The target is the HicB-like antitoxin of toxin-antitoxin system domain-containing protein.

Target sequence: MEYTVILHPAEEGGYWGEVPALEGCFSQGQTVEETISNIREAIESHLIALKEDGKQAPKDQTMVFSHIEI

Starting minibinder sequence: SNYLGEAAIKRALKYLKLFGMKLEDIDEEKLKELREKIYEFVKEEAKKIGPKLSEEEIKETAKIYFKGAKKVIEELKN

A model of the two together, with the target as the first chain:
């Protein structure tokens, strides 16, 4: 099972990540690798919480990225 | 079932270590304390995140984080 993670540079340094398919699922870290590790932990914990509520794991969210020249 | 991902276990144990709690000591009173400490943790983390989270979003995130951790702790104690 796979989820898209979006990483953002943090204003104070490092990165934070969000998971489009899982509202409220985020983490931060000082490096890309640390942030990915932390968000993996958050994802698994989030899915456990959904299961405890009798909810199915959401499918990954479809996204389209585009480039526009001006 | 009893299947727990390694990352979810790591996250739950990380909270216990951060808050000075031991797995063997967790009872209902400690779970209430864990819930409050996770809420404060999410509030502090939200200050570091670029988009601002509303107080309601912080509460909802903290409820999810606590529920996941609680389930892992219960499974580890069984």
């Amino acid at each position: 099972m796979e989820y898209t993670v979006i990483l953002h540079p943090a204003e104070e340094g490092g990165y934070w990540g969000e998971v489009p398919a899982l509202e409220g699922c985020f983490s931060q870290g000082q490096t890309v690798e640390e942030t990915i590790s932390n968000i993996r932990e958050a994802i698994e914990s989030h899915l456990i919480a959904l299961k405890e509520d009798g909810k199915q794991a959401p499918k990954d969210q479809t996204m389209v990225f585009s480039h526009i020249e001006i | 079932s009893n299947y727990l991902g390694e990352a979810a276990i790591k996250r739950a144990l990380k909270y216990l270590k951060l808050f000075g709690m031991k797995l063997e000591d967790i009872d209902e009173e400690k779970l209430k304390e864990l819930r409050e400490k996770i809420y404060e943790f999410v509030k502090e983390e939200a200050k570091k995140i670029g988009p601002k989270l509303s107080e309601e979003e912080i509460k909802e995130t903290a409820k999810i984080y606590f529920k996941g951790a609680k389930k892992v702790i219960e499974e580890l104690k069984n």

All structures here are computer models, and every effect on binding is predicted from them rather than measured.

## Variant 1

The binder swaps are Ala8Phe, Arg11Gly and Ala69Thr. Ala8 rests against target Glu44, and Ala69 grazes target Ser45. Arg11 hydrogen-bonds to target Ser27 and the Asn38 backbone, and forms a salt bridge with Glu41.

In the prediction, this variant looks like a far worse binder than the parent sequence, here the starting design. It has no reliable placement on the target. Crowding by phenylalanine or loss of the arginine's bonds could each contribute.

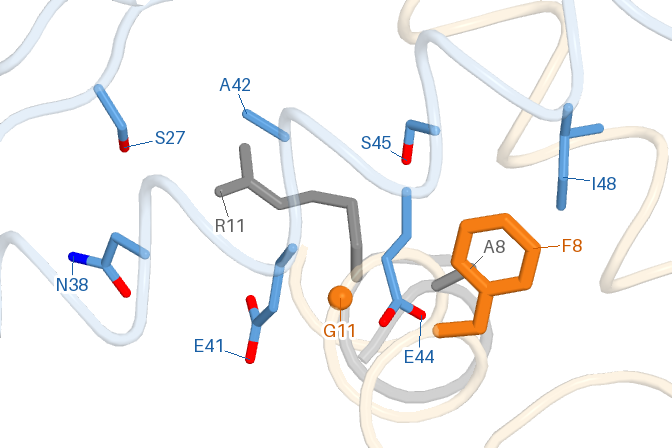
Ala8Phe and Arg11Gly near target Ser27, Glu41 and Glu44, with old side chains gray, new ones orange and target residues blue. Throughout, dashed lines are the polar contacts of just the one model drawn; the text follows the consensus of the predictions, so the two can differ.

## Variant 2

Ala8Asn comes with Lys14Asn. The backbone of Ala8 hydrogen-bonds to target Glu44, while Lys14 bonds to target Asn38 and pairs with Glu41.

What these swaps do is sharply reduce predicted binding, and they are dropped. The model finds no convincing complex. Asparagine may be too large at position 8, or too short and uncharged to replace the lysine.

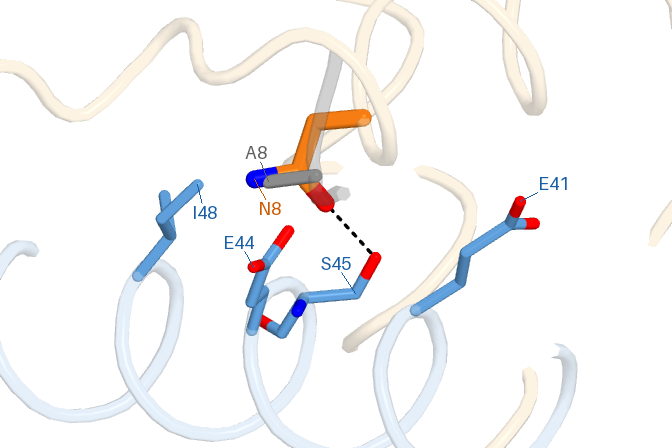
Ala8Asn beside target Glu41, Glu44 and Ile48.

## Variant 3

Ala7Lys and Val42Lys add two positive charges. Ala7 nestles among target Arg40, Glu41 and Glu44, and Val42 brushes target Phe26.

With these swaps, the modelled interaction is severely undermined, so the parent sequence stays. The new contacts are uncertain. Despite the nearby glutamates, lysine at position 7 may lack room or be repelled by target Arg40.

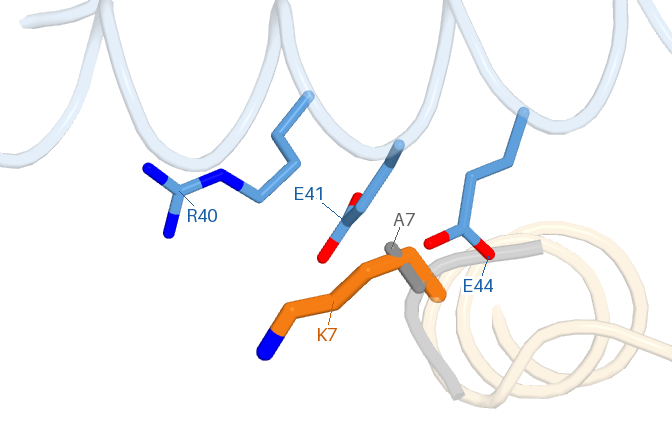
Ala7Lys with target Arg40, Glu41 and Glu44.

## Variant 4

This variant combines Arg11Tyr, Leu53Val and Thr61Phe. Arg11 bonds to target Ser27, Asn38 and Glu41. Leu53 and Thr61 lie against target Phe26, and Thr61 also hydrogen-bonds to the target's Gly24 backbone.

The model estimates that the trio greatly diminishes binding, and it is set aside. No dependable arrangement emerges. Two parts of the interface change at once, so no single swap can be blamed.

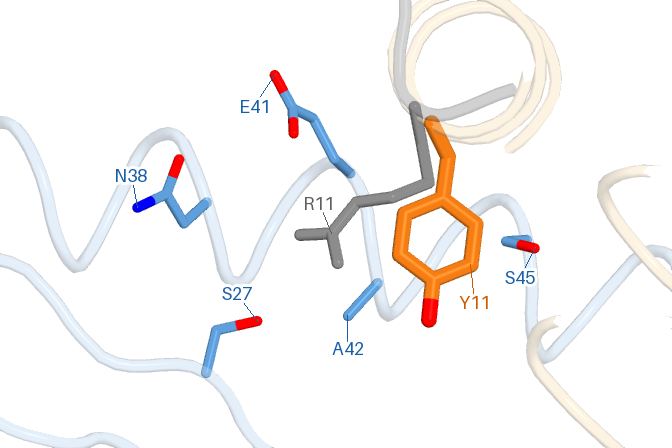
Arg11Tyr, overlaid on the parent's pose, near target Ser27, Asn38 and Glu41.

## Variant 5

Gly5Lys and Gly68Gln add side chains where there are none. Gly5 skims target Glu44, and Gly68 lies just within reach of target Ser45, Ile48 and Ala49.

As long as both swaps are included, the binder is expected to fall far short of the parent sequence. Its position is unresolved. One or both glycines may let the binder's helices approach the target closely.

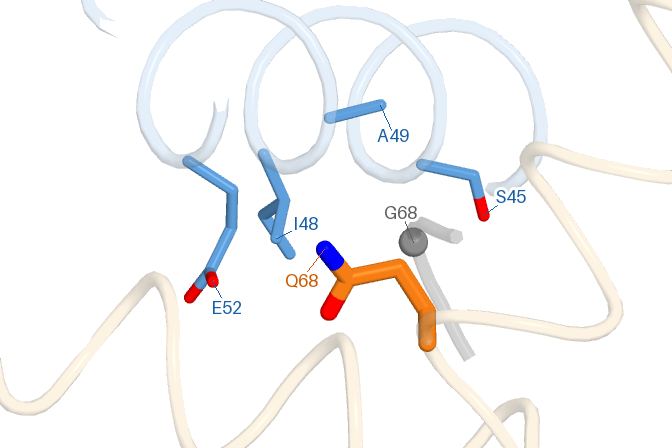
Gly68Gln facing target Ser45, Ile48 and Ala49.

## Variant 6

The swaps are Arg11Ile, Ile49Asn and Pro51Leu. Arg11 makes its polar contacts around target Glu41. Ile49 leans on target Trp16 and Phe26, and Pro51 on that same tryptophan.

The set appears highly detrimental to predicted binding and is discarded. The complex is too uncertain to inspect. Plausible costs are losing the arginine's bonds and setting a polar asparagine against two aromatic rings.

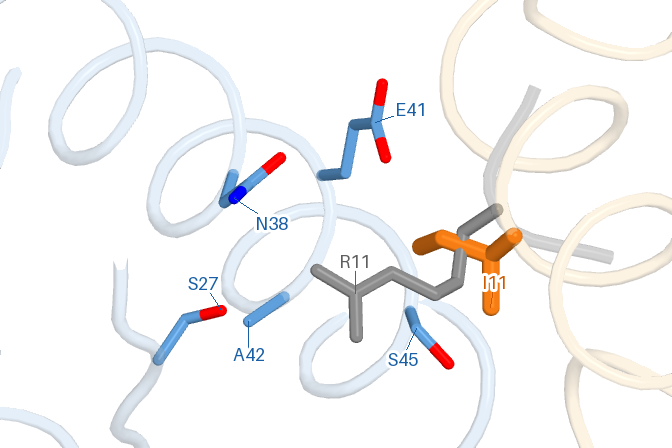
Arg11Ile near target Ser27, Asn38 and Glu41.

## Variant 7

Pro51Phe is paired with Tyr65Ile. Pro51, in a loop, meets target Trp16. Tyr65, on helix 3, hydrogen-bonds to the backbone of target Phe26.

In the model, this variant looks neither better nor worse than the parent sequence, which is retained. Phe51 reaches both target rings, while Ile65 loses the hydrogen bond and only grazes target Ser45. Binder Val42, Lys48 and Ile49 gain contacts with target Phe26, Glu12 and Ala10, respectively. Binder Lys10 loses its salt bridge to target Glu41, and binder Leu53 leaves target Phe26. The gains and losses may cancel.

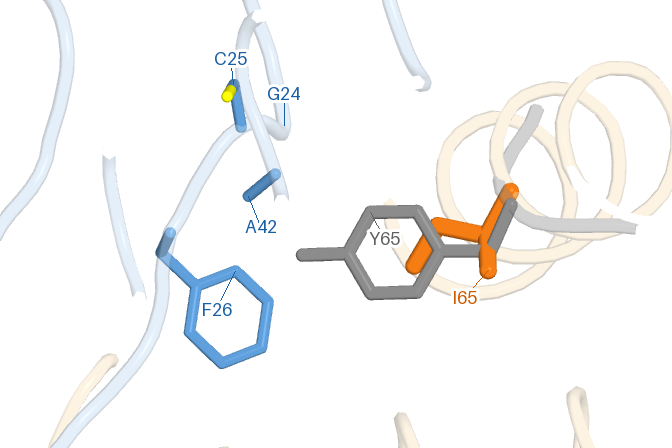
Tyr65Ile beside target Gly24, Cys25 and Phe26.

## Variant 8

Gly5Arg and Ala7Arg both fall on helix 1. Gly5 lightly contacts target Glu44, and Ala7 sits against target Arg40, Glu41 and Glu44.

What the arginines do, basically, is cut predicted binding steeply, and neither is kept. No clear binding mode remains. As with the earlier lysines, long side chains probably fit poorly here, even beside acidic residues.

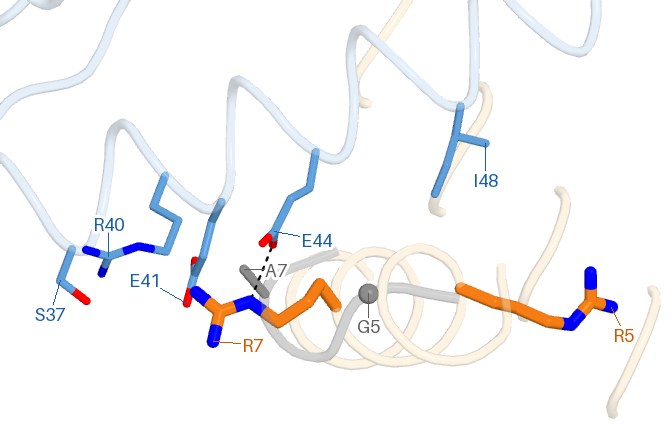
Ala7Arg and Gly5Arg near target Arg40, Glu41 and Glu44.

## Variant 9

Ala8Leu accompanies Lys67His. Ala8 abuts target Glu44. Lys67 runs along target Ala49 and Glu52 and forms a salt bridge with Asp53.

Owing to this pair, the computed interaction is badly weakened, and the parent sequence stands. The model cannot place the variant reliably. Leucine may overfill a tight spot, and the shorter, mostly neutral histidine is unlikely to preserve the salt bridge.

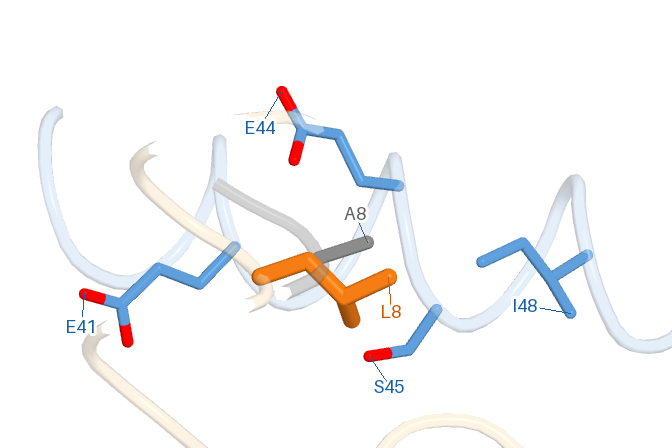
Ala8Leu with target Glu44, Ser45 and Ile48.

## Variant 10

The swaps are Lys14Arg and Ile49Thr. Lys14 engages target Asn38 and Glu41, and Ile49 lies against target Trp16 and Phe26.

The model estimates that binding is essentially unchanged, so neither swap is adopted. Both new residues keep the old partners, and binder Glu45 gains contact with target Phe26. Arginine preserves the charge and threonine the branched shape, which likely explains the tolerance.

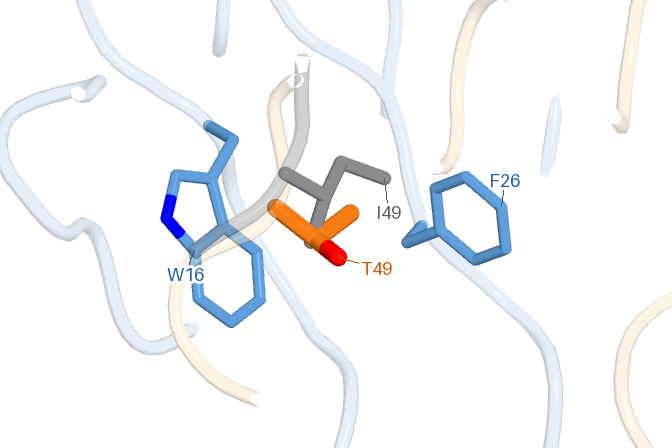
Ile49Thr against target Trp16 and Phe26.

## Variant 11

Pro51Met comes with Thr61Val. Pro51 touches target Trp16, while Thr61 contacts target Phe26 and hydrogen-bonds to the Gly24 backbone.

With both included, the binder is predicted to outbind the parent sequence, and it becomes the new parent. Met51 spans target Trp16 and Phe26, and Val61 rests on target Gly24 without the hydrogen bond. Binder Ile49 picks up target Gln28, while binder Leu53 loses target Phe26. Better nonpolar coverage of the aromatic patch may be responsible, though neither swap is tested alone.

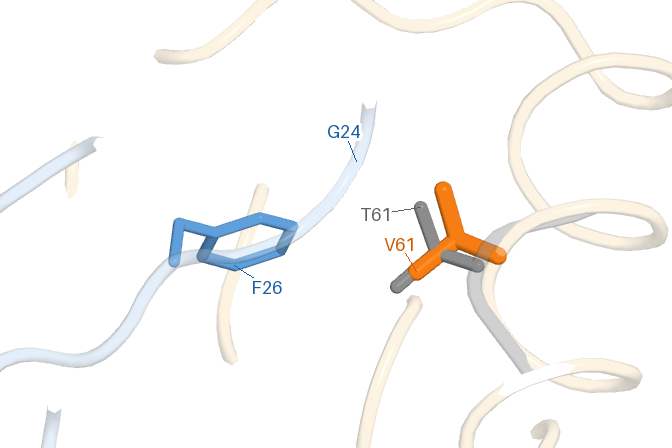
Thr61Val beside target Gly24 and Phe26.

## Variant 12

Gly5Met and Arg11Lys alter helix 1. Gly5 brushes target Glu44. Arg11 bonds to target Ser27, Asn38 and Glu41, and now touches Ala42 too.

The pair appears strongly detrimental to modelled binding and is dropped. There is no trustworthy structure to examine. Lysine keeps the charge but may miss arginine's hydrogen bonds, or the bulk of methionine could account for the loss by itself.

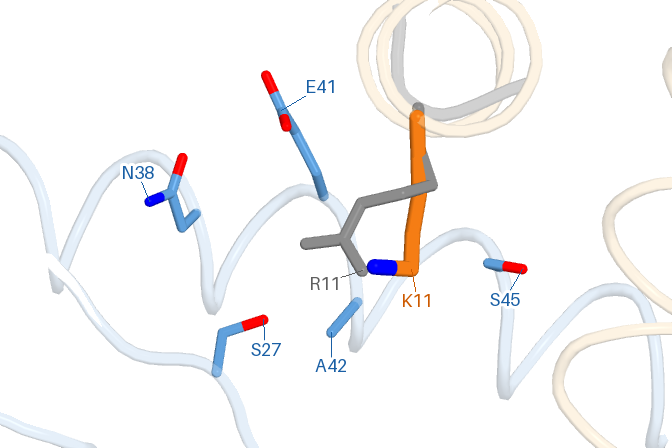
Arg11Lys near target Ser27, Asn38, Glu41 and Ala42.

## Variant 13

The swaps are Arg11Tyr, Tyr65Arg and Glu75Ala. Arg11 holds its polar network around target Glu41, and Tyr65 bonds to the backbone at target Gly24 and Phe26. Glu75 has no consistent target partner.

This variant looks like a better binder in the model and becomes the parent sequence. Tyr11 lies across target Glu41, Ala42 and Ser45, Arg65 keeps the bond to target Phe26, and Ala75 still lacks a partner. Binder Glu45 and Leu53 gain contact with target Phe26, and binder Lys48 with target Glu12. Binder Lys10 and Glu45 lose their bonds to target Glu41 and Gln28, respectively.

A ring against the target helix can apparently replace the polar network, and removing Glu75 may suit this acidic target. Arg11Tyr is also in the much poorer variant 4, so the accompanying residues seem to matter.

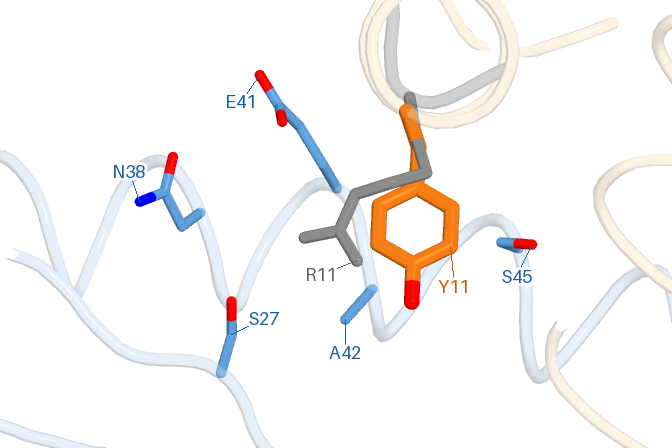
Arg11Tyr with target Glu41, Ala42 and Ser45.

## Variant 14

Glu45Arg is combined with Met51Phe. Both old residues touch target Phe26, and Met51 also reaches target Trp16.

What the pair does is greatly reduce expected binding, so the parent sequence is kept. The binder's placement is uncertain. Phe51 is tolerated in variant 7, which casts suspicion on Arg45, although the rigid ring may fit this parent less well.

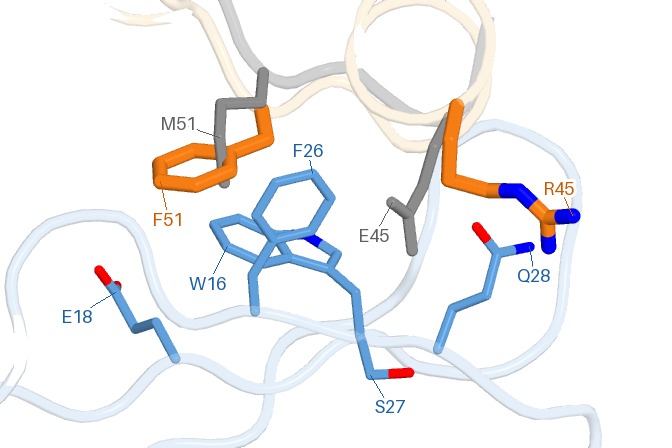
Glu45Arg and Met51Phe around target Trp16, Phe26 and Gln28.

## Variant 15

The swaps are Tyr11Phe and Gly68Ile. Tyr11 covers target Glu41, Ala42 and Ser45, and Gly68 skims target Ser45, Ile48 and Ala49.

Due to these swaps, the predicted interaction is heavily undermined, and both are rejected. The model settles on no clear complex. Isoleucine may wedge the helices apart, as glutamine may in variant 5, but the missing tyrosine hydroxyl could also matter.

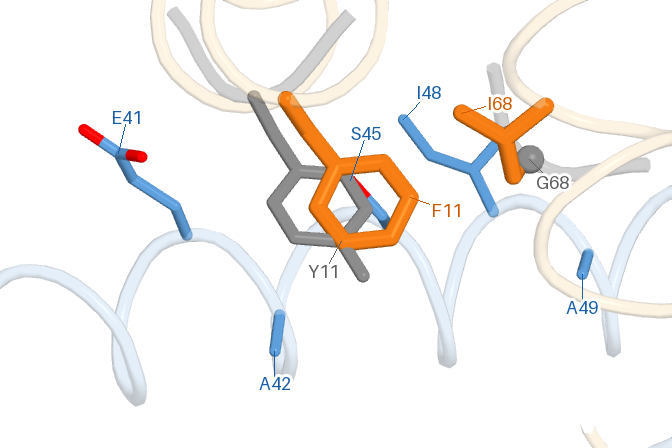
Tyr11Phe and Gly68Ile along target Glu41, Ser45, Ile48 and Ala49.

## Variant 16

Lys59Glu and Ala69Val both sit on helix 3. Lys59 has no lasting contact with the target, and Ala69 only grazes target Ser45.

The model estimates that the pair boosts binding, and both swaps join the parent sequence. Glu59 likewise lacks a partner, and Val69 still just brushes target Ser45, so the contacts do not explain the gain.

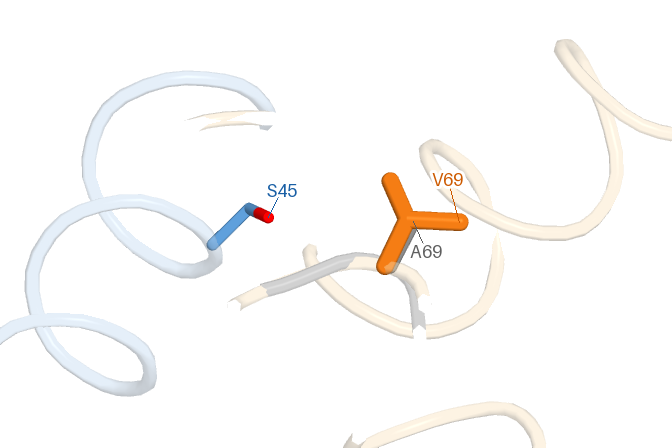
Ala69Val next to target Ser45.

## Variant 17

Tyr11Ile, Arg65Trp and Lys67Thr come together. Tyr11 lies on target Glu41, Ala42 and Ser45. Arg65 bonds to the target's Phe26 backbone, and Lys67 pairs with target Asp53.

As long as it carries all three, the binder is predicted to trail the parent sequence by a wide margin. Its contacts cannot be read reliably. Losing the flat ring, the backbone bond or the salt bridge could each contribute.

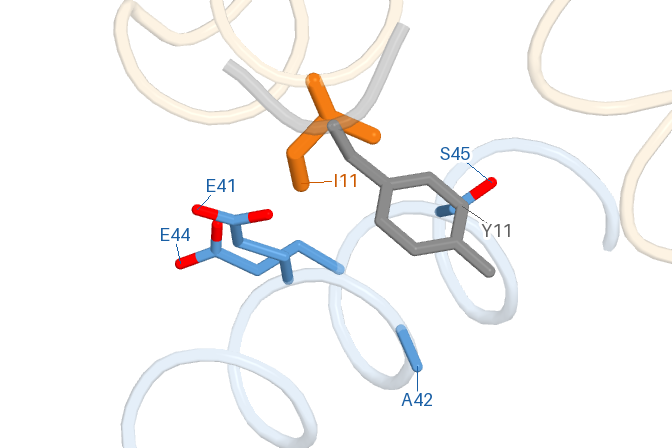
Tyr11Ile near target Glu41, Ala42 and Ser45.

## Variant 18

The swaps are Arg65Leu and Lys67Ile. Arg65 hydrogen-bonds to the backbone of target Phe26, while Lys67 contacts target Ala49, Glu52 and Asp53.

The pair appears very harmful to computed binding and is not carried forward. No credible bound arrangement results. Isoleucine at position 65 is tolerated in variant 7, so losing Lys67 beside the acidic residues is the likelier cause, though that swap is not isolated.

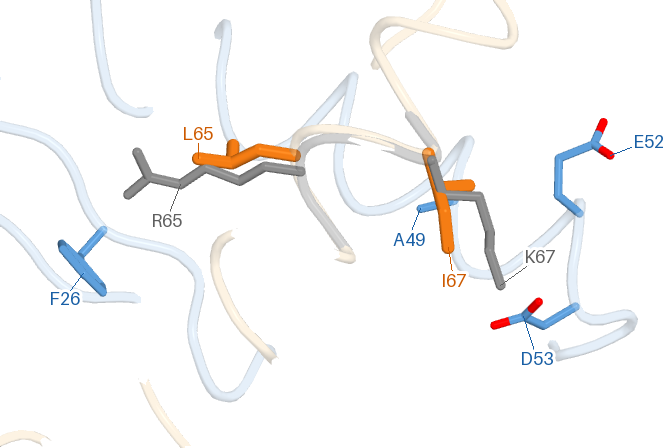
Lys67Ile and Arg65Leu, overlaid on the parent's pose, with target Phe26, Glu52 and Asp53.

## Final design

The best design is variant 16, predicted to bind far better than the start. It carries Arg11Tyr, Pro51Met, Lys59Glu, Thr61Val, Tyr65Arg, Ala69Val and Glu75Ala.

Final sequence: SNYLGEAAIKYALKYLKLFGMKLEDIDEEKLKELREKIYEFVKEEAKKIGMKLSEEEIEEVAKIRFKGVKKVIEALKN

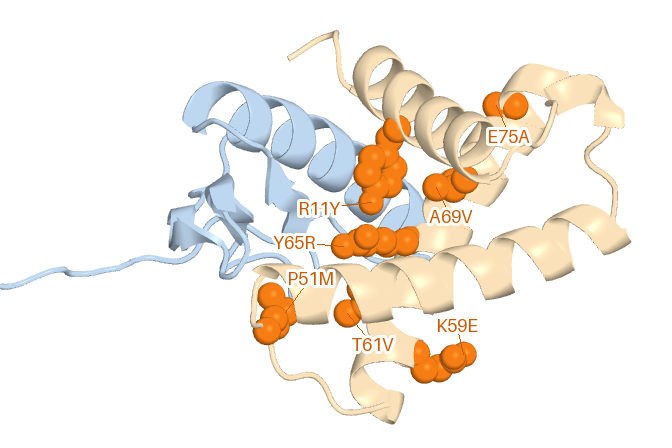
The final complex, with the target pale blue, the binder pale orange and side chains that differ from the start as orange spheres.

## What the target favors

Along the target helix from Asn38 to Asp53, the predictions favor small binder residues at the closest approach: Gly5, Ala7, Ala8 and Gly68. Binder position 11 can offer arginine's polar bonds or, as in the best design, a tyrosine ring. Positive side chains at binder positions 14, 67 and 71 pair with target Glu41, Asp53 and Glu52, respectively, though position 71 is never varied.

Around target Trp16 and Phe26, the predictions favor a largely nonpolar cover from binder Ile49, Met51, Leu53 and Val61. Tyrosine or arginine at binder position 65 adds a hydrogen bond to the target backbone, and binder Ile64 rests against target His46.

Because the swaps all come in groups, rules for single positions remain inferences. The predictions argue most consistently against enlarging binder positions 5, 7, 8 and 68, putting isoleucine at position 11, and giving up the lysine at position 67.